Interviewer: The target is an odorant binding protein from Phlebotomus.

Target sequence: MSKAVEKGVTYEQFLQNAKSLRKTCQPKHKVSDELADQLGKKNFPEDKNLKCYVKCFLEMAQTMKRGKINVEAAIRQIDILVPEHLRNDYKATVQACKDSFKGIKDNCEASYIFLKCSAEQNPSYEFP

Starting minibinder sequence: QILKPGEPATLTAPDGREYRLEIDDEAIRVYDAETGELVKELPEPDAEILSLSQVDDIVMLNLLSNGKYESFIFKLKKKN

Co-folded model of the target and the binder:
């Protein structure tokens, strides 16, 4: 007897995964709850630890690595990590923002610029 | 349909220490490759790893187990 494989993650799992990444990356970079909460409010204060927290988060999600985006790899991760009804918004965002950090050498800064672009471009943007 | 990525994998922590990830039909297990000690056990039957990511000593596994999507995040540490 074969079972149908459920397509991708549910919205609840998506939120739980994001919270787990925050729980892991936030203390690693010594980011306060107040500062981390700013990202979900679409506020992007100039804080080095916060930028490196974002780098940790995006690298764990395989959106970015070493300040770069492999668009094909990022698209594959969206199919795994983003619920089906949000995927088009996230994929369009990668395409729209893939060059937003062009010329930036600092990997934490590059990741932060990408996320800031994502907050502007993605109608389904959430960052718990 | 997701294919099972059924090979053991080696994970390397920032200090150069190696860990071995193994999958069988009952669990995913991570061992310290030098001592053989069990570091992490995920009792996930029939697991297929969809993706694995690592930042420093932190590992994220995204897997399918019994037709259900599961994600696990853990650190590479000796189990004591």
């Amino acid at each position: 007897m074969s079972k149908a494989v459920e397509k991708g993650v549910t919205y609840e799992q998506f939120l739980q995964n994001a919270k787990s990444l925050r729980k892991t990356c936030q203390p690693k970079h010594k980011v306060s709850d107040e500062l981390a909460d700013q990202l979900g409010k679409k506020n992007f204060p100039e804080d080095k630890n916060l930028k490196c927290y974002v780098k940790c988060f995006l690298e764990m999600a395989q959106t970015m690595k070493r300040g770069k985006i492999n668009v094909e790899a990022a698209i594959r991760q969206i199919d795994i990590l983003v619920p089906e009804h949000l995927r088009n918004d996230y994929k369009a965002t990668v395409q729209a923002c893939k060059d937003s950090f062009k010329g930036i050498k600092d990997n934490c800064e590059a990741s932060y610029i990408f996320l800031k672009c994502s907050a502007e471009q993605n109608p389904s943007y959430e960052f718990p | 349909q997701i294919l099972k990525p059924g090979e053991p994998a080696t994970l390397t922590a920032p200090d150069g220490r190696e860990y071995r990830l193994e999958i069988d039909d009952e669990a995913i297990r991570v061992y310290d490759a030098e001592t053989g000690e069990l570091v992490k056990e995920l009792p996930e039957p029939d697991a297929e790893i969809l993706s694995l990511s690592q930042v420093d000593d932190i590992v994220m596994l995204n897997l399918l187990s019994n037709g259900k999507y599961e994600s696990f995040i853990f650190k590479l540490k000796k189990k004591n």

Designer: Every structure and binding outcome here is computed, not measured.

Interviewer: What happens to binding if we go with I58D and L64I in the binder?

Designer: It is predicted to improve. On strand 6, I58 rests against the target's T24 and M60. Aspartate keeps the T24 contact and forms a salt bridge with target K28. Meanwhile, I64 packs against target A4, where leucine only grazed V5. Either substitution could be responsible, and both enter the working design.

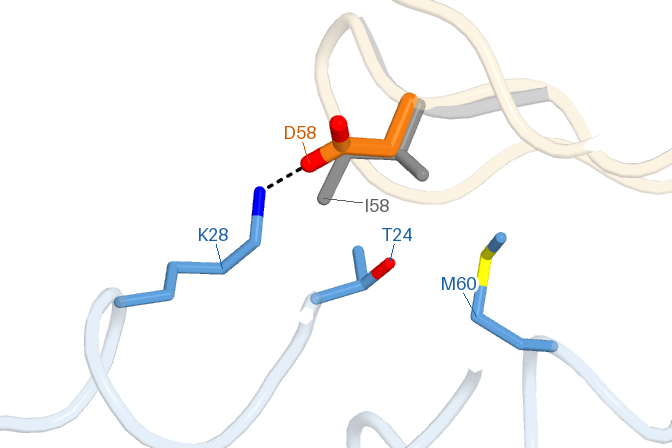
I58D beside target T24, K28 and M60, with the old side chain gray, the new one orange and target residues blue. In every panel, a dashed line is a polar contact in that particular model; the description keeps to bonds found in a majority of the models.

Interviewer: Can the G67I variant out-bind the working design?

Designer: No, it is predicted to fall far short. This loop glycine has no stable target contact, and the variant cannot be placed reliably. The loop may need a backbone shape that glycine allows and isoleucine resists.

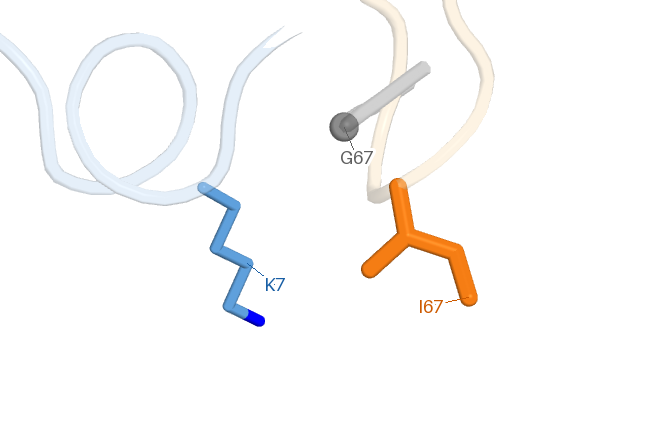
G67I, shown with target K7.

Interviewer: Gain, loss or no change from M60L?

Designer: A large predicted loss. The binder's M60, on strand 6, lies against the target's own M60. So does leucine, so the contacts don't explain the drop. Perhaps a branched side chain fits less well than flexible methionine.

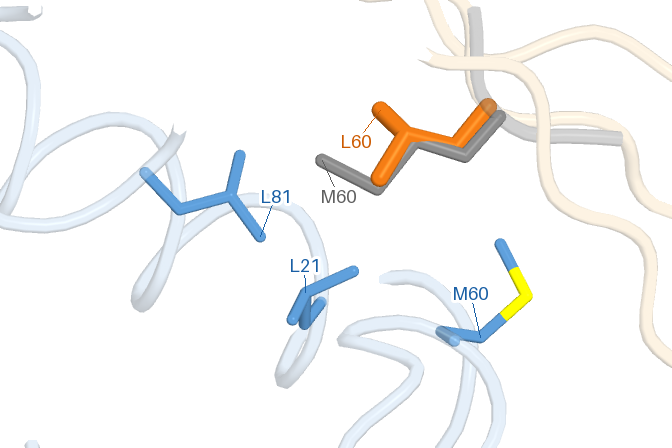
Binder M60L with target L21, M60 and L81.

Interviewer: Are S53T and D58S tolerated together without loss of affinity?

Designer: No, predicted affinity is lost. On strand 5, S53 hydrogen-bonds to the backbone of target M60, whereas threonine bonds to target Q62. At 58, serine replaces the salt bridge to target K28 with a hydrogen bond. Losing the charge pair or the backbone bond could each be costly.

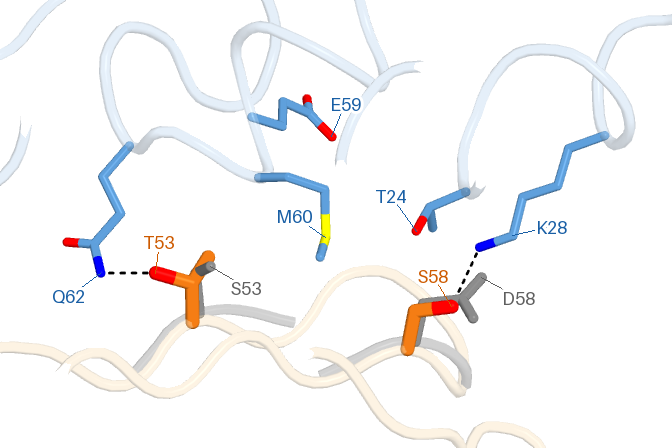
S53T and D58S with target T24, K28, E59, M60 and Q62.

Interviewer: Would you expect Q54S with V55L to help this binder engage the target?

Designer: No, I'd expect it to hinder engagement. Both sit on strand 5, and position 54 only brushes the target either way. V55 packs against target E59 and M60, while leucine meets C56 and M60. Binder S53 and I64 also lose packing, so the larger side chain may disturb the fit, though its effect isn't isolated.

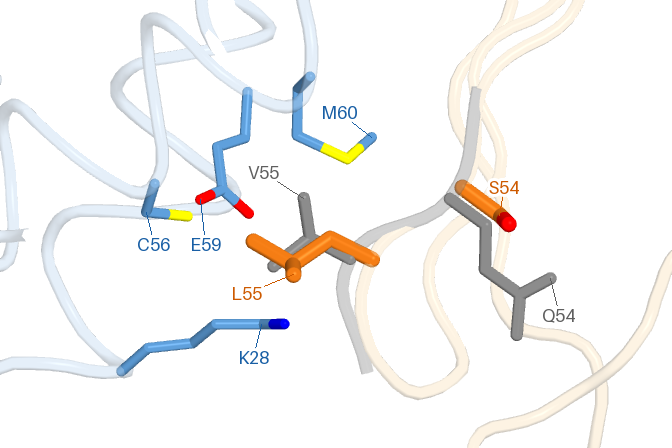
V55L and Q54S with target K28, C56, E59 and M60.

Interviewer: True or false: the variant with S53Q and Y69F binds less tightly than the working design.

Designer: True, according to the prediction. Q53 still lies against target M60 and Q62 but lacks serine's bond to the M60 backbone. On strand 7, F69 stays against target V9, loses tyrosine's hydrogen bond to N17 and makes a backbone bond to Q13. This design alone can't separate the two effects.

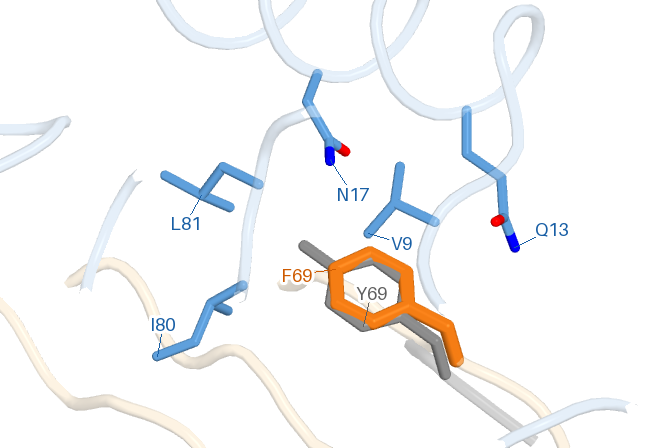
Y69F with target V9, Q13, N17, I80 and L81.

Interviewer: What happens to binding with M60V?

Designer: Predicted binding gets much weaker. Methionine meets target M60, but with valine no dependable complex emerges. Since leucine also fares badly, being hydrophobic seems insufficient here, and methionine's long, unbranched shape probably matters.

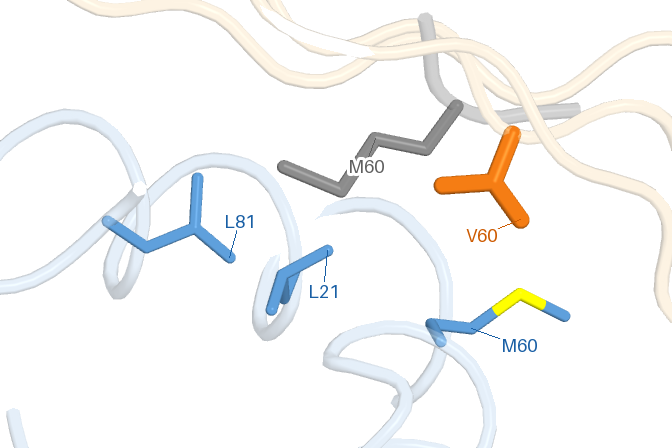
Binder M60V with target L21, M60 and L81.

Interviewer: Can Y69F alone out-bind the working design?

Designer: No, the prediction is a tie, so tyrosine stays. Phenylalanine keeps target V9 and trades the N17 hydrogen bond for packing against I80 and a backbone bond to Q13. That points to S53Q as the likely cost in the earlier pair.

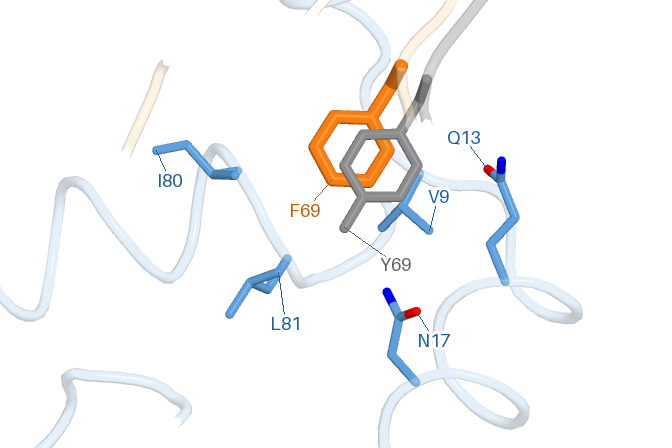
Y69F with target V9, Q13, N17, I80 and L81.

Interviewer: Gain, loss or no change from S51R with D58E?

Designer: A large computed loss. S51, on strand 5, makes only glancing contact, while arginine bonds to the backbone of target A61 and packs against A61, Q62, Q77 and L81. E58 keeps its negative charge and touches target T24, yet loses the K28 salt bridge. Arginine may crowd the site, or glutamate may be too long to pair well. Added contacts need not mean a better design.

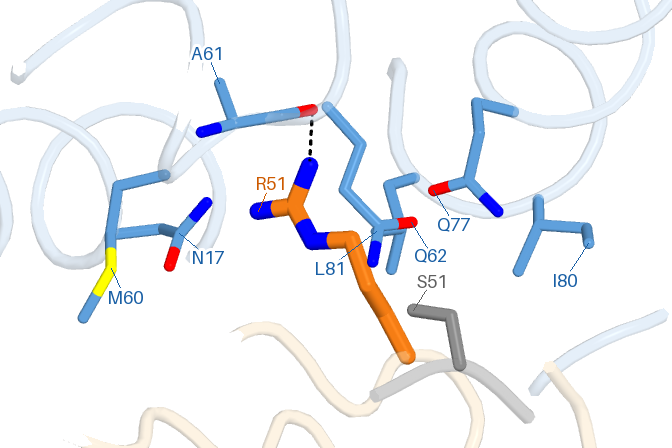
S51R with target N17, M60, A61, Q62, Q77, I80 and L81.

Interviewer: Is E48K tolerated without loss of affinity?

Designer: Yes, with predicted affinity about unchanged. E48, on strand 5, only skims target S2, and lysine finds no lasting partner, which probably explains why reversing the charge matters little. The working design keeps E48.

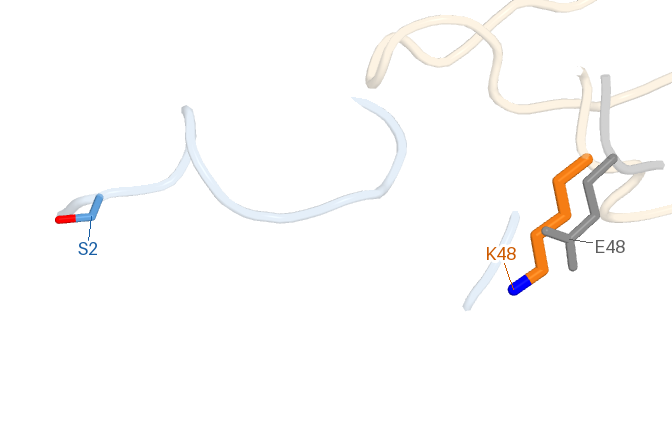
E48K, shown with target S2.

Interviewer: Would you expect S53G with V55S to help engagement?

Designer: Yes, it is predicted to help. Glycine gives up serine's bond to the target's M60 backbone and most of its packing. But S55 retains valine's contacts with target E59 and M60, adds C56, hydrogen-bonds to E59 and makes a backbone bond to K28. A small polar residue plausibly suits those charged neighbours, though glycine may contribute too. Both join the working design.

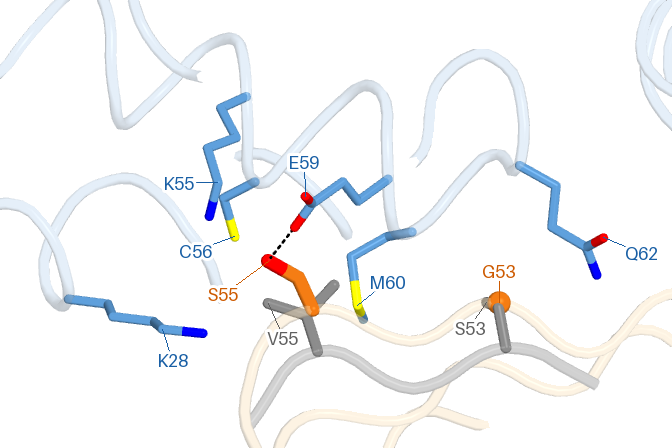
V55S and S53G with target K28, K55, C56, E59, M60 and Q62.

Interviewer: True or false: adding Q54L and S55A makes it bind less tightly.

Designer: True, modelled binding is weaker. Position 54 hardly reaches target E59 and M60 with either residue. A55 keeps the backbone bond to target K28 but has no hydroxyl for E59. Binder S71 also loses its bond to target N17. Those missing bonds may explain the decline, but I can't assign it to one substitution.

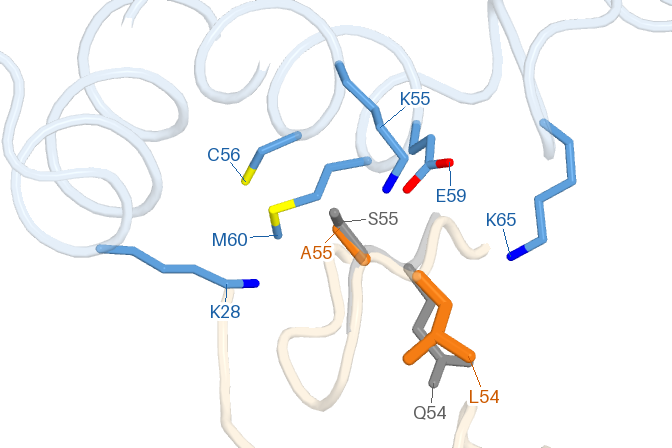
S55A and Q54L with target K28, K55, C56, E59, M60 and K65.

Interviewer: What happens to binding if we go with Q54Y and I73W?

Designer: It is predicted to get much weaker, with no trustworthy structure to inspect. Q54 has little side-chain contact, but I73, on strand 7, nestles among target S20, L21, T24 and M60. Tryptophan may be too bulky there, although the tyrosine could also be at fault.

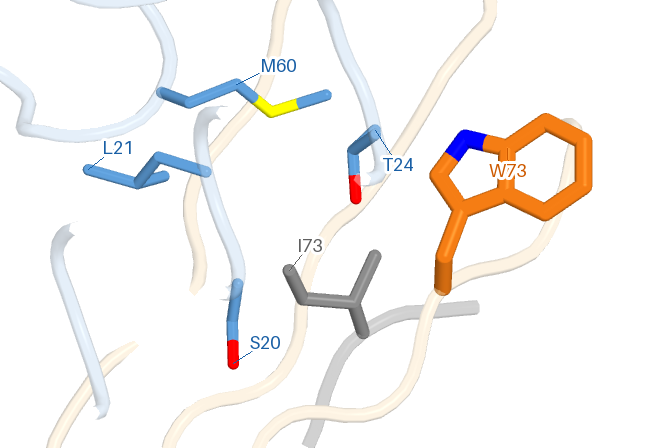
I73W with target S20, L21, T24 and M60.

Interviewer: Can a variant with S55A and D58H out-bind the working design?

Designer: No, it falls short in the prediction. Alanine again loses the hydrogen bond to target E59. Histidine preserves aspartate's packing against target T24 and M60 but not the K28 salt bridge. Together they suggest that packing alone doesn't satisfy this charged patch.

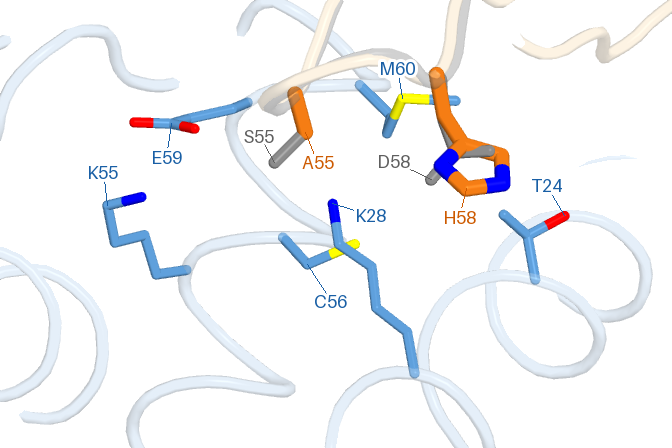
S55A and D58H with target T24, K28, K55, C56, E59 and M60.

Interviewer: Gain, loss or no change from L52I?

Designer: A predicted gain, and I52 enters the working design. Both residues make the same backbone hydrogen bond to target Q62, so the contacts offer no explanation. Isoleucine favors strand conformations and may steady strand 5.

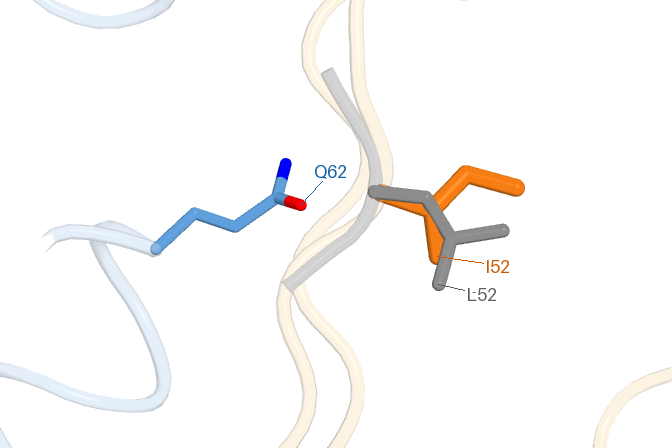
L52I, shown with target Q62.

Interviewer: Are L50F and Y69I tolerated without loss of affinity?

Designer: No, computed affinity drops sharply. L50, on strand 5, lies against target V5 and I80, while phenylalanine holds no stable contact. I69 keeps target V9 and Q13 but loses the N17 bond. The whole binder shifts, bringing its N-terminus onto the target and drawing its I73 off target L21 and M60. Either substitution could drive that movement.

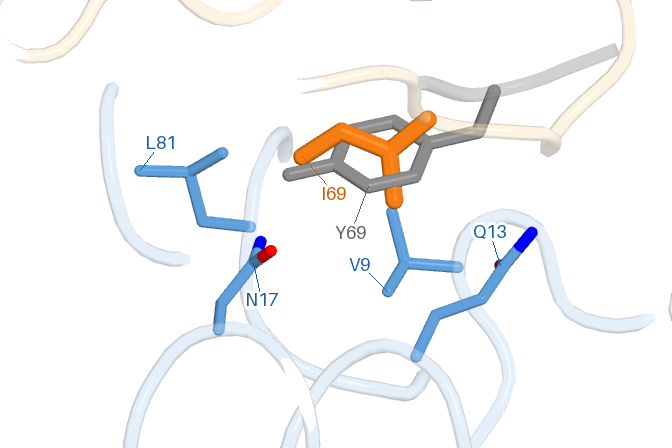
Y69I with target V9, Q13, N17 and L81.

Interviewer: Would you expect Q1D with Y69F to help engagement?

Designer: No, the pair is expected to hinder it. Q1 has no regular partner, whereas aspartate forms a salt bridge with target R76. F69 swaps the bond to target N17 for a backbone bond to Q13. A salt bridge from a mobile chain end may be worth little, but the contacts don't clearly account for the loss.

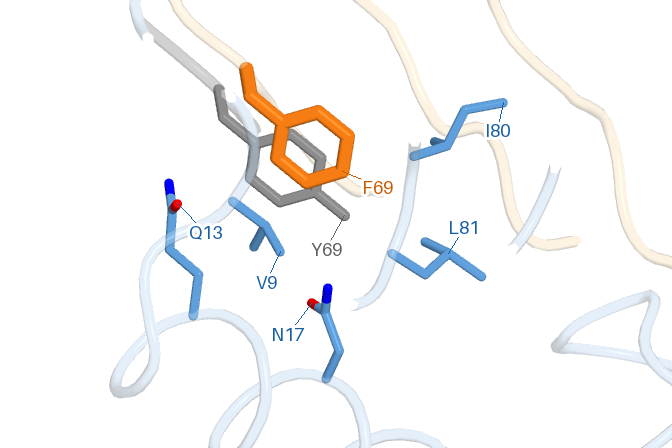
Y69F with target V9, Q13, N17, I80 and L81.

Interviewer: True or false: the variant with A47P and Y69F binds less tightly than the working design.

Designer: True, as modelled. Loop position 47 has no persistent target contact before or after, and F69 keeps target V9 and Q13 while losing the N17 bond. Proline may strain the loop, or that bond may matter more now than when Y69F tied in an earlier design.

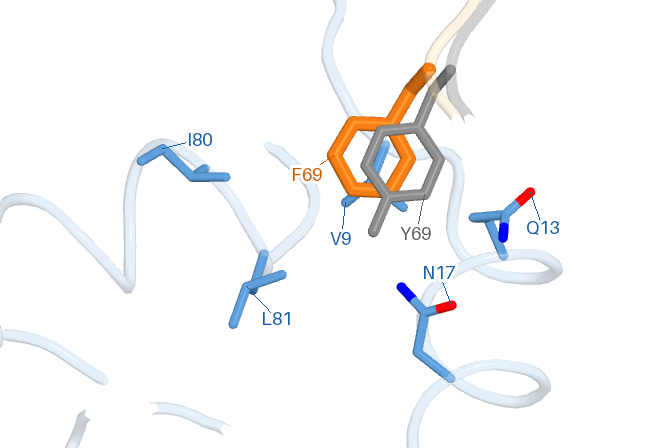
Y69F with target V9, Q13, N17, I80 and L81.

Interviewer: What happens to binding with Y69R?

Designer: Nothing really; predicted binding is roughly unchanged. Arginine gives up the bond to target N17 but packs against G8 and V9, forms a salt bridge with E6, makes a backbone bond to Q13 and bonds to the backbone of I80. The exchanges seem to balance, and Y69 stays.

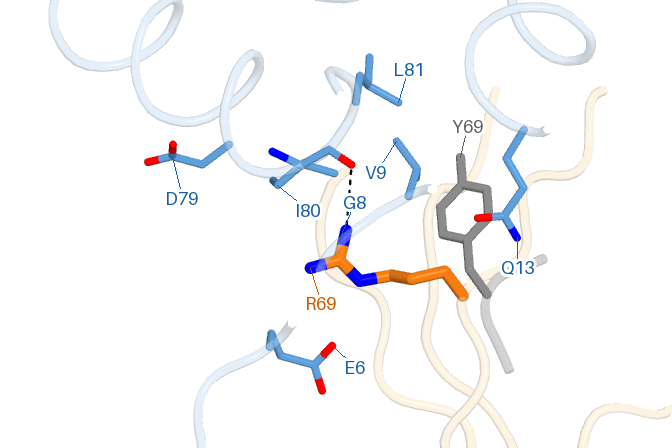
Y69R with target E6, G8, V9, Q13, D79, I80 and L81.

Interviewer: Which design comes out best overall?

Designer: The one carrying L52I, S53G, V55S, I58D and L64I. It is predicted to bind far better than the start, with a confidently modelled interface.

Final sequence: QILKPGEPATLTAPDGREYRLEIDDEAIRVYDAETGELVKELPEPDAEILSIGQSDDDVMLNLISNGKYESFIFKLKKKN

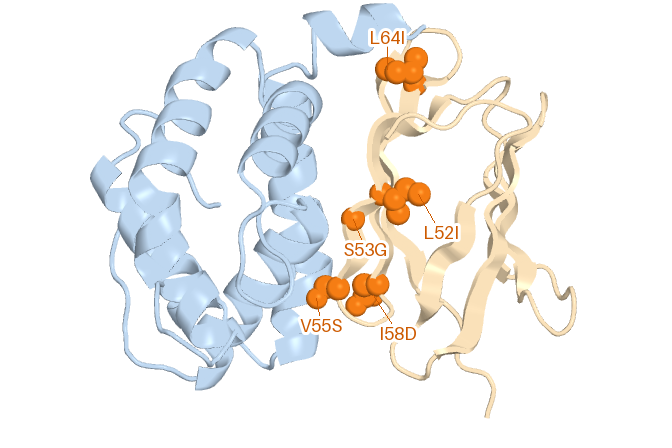
The whole final complex, with the target pale blue, the binder pale orange and side chains that differ from the start as orange spheres.

Interviewer: So what does this target want from a binder?

Designer: The predictions favor hydrophobic packing flanked by polar contacts along binder strands 5 to 7. For packing, they favor methionine at 60 against target N17 and L21, I73 against target S20, L21, T24 and M60, and aliphatic residues at 50 and 64 against target V5, I80 and A4.

At the charged patch, they favor short polar side chains: binder D56 and D58 pair with target K28, while S55, alongside glycine at 53, bonds to target E59. Isoleucine is preferred at 52, whose backbone bonds to target Q62. Binder S51 bonds to target Q77, and Y69 and S71 to target N17, though phenylalanine and arginine each tie at 69 as single substitutions.

They disfavor leucine or valine at 60 and isoleucine at loop position 67. Designs with larger residues at 50, 51, 53, 55 or 73, or with D58 replaced, also fare worse, but those warnings come from paired substitutions and are less certain.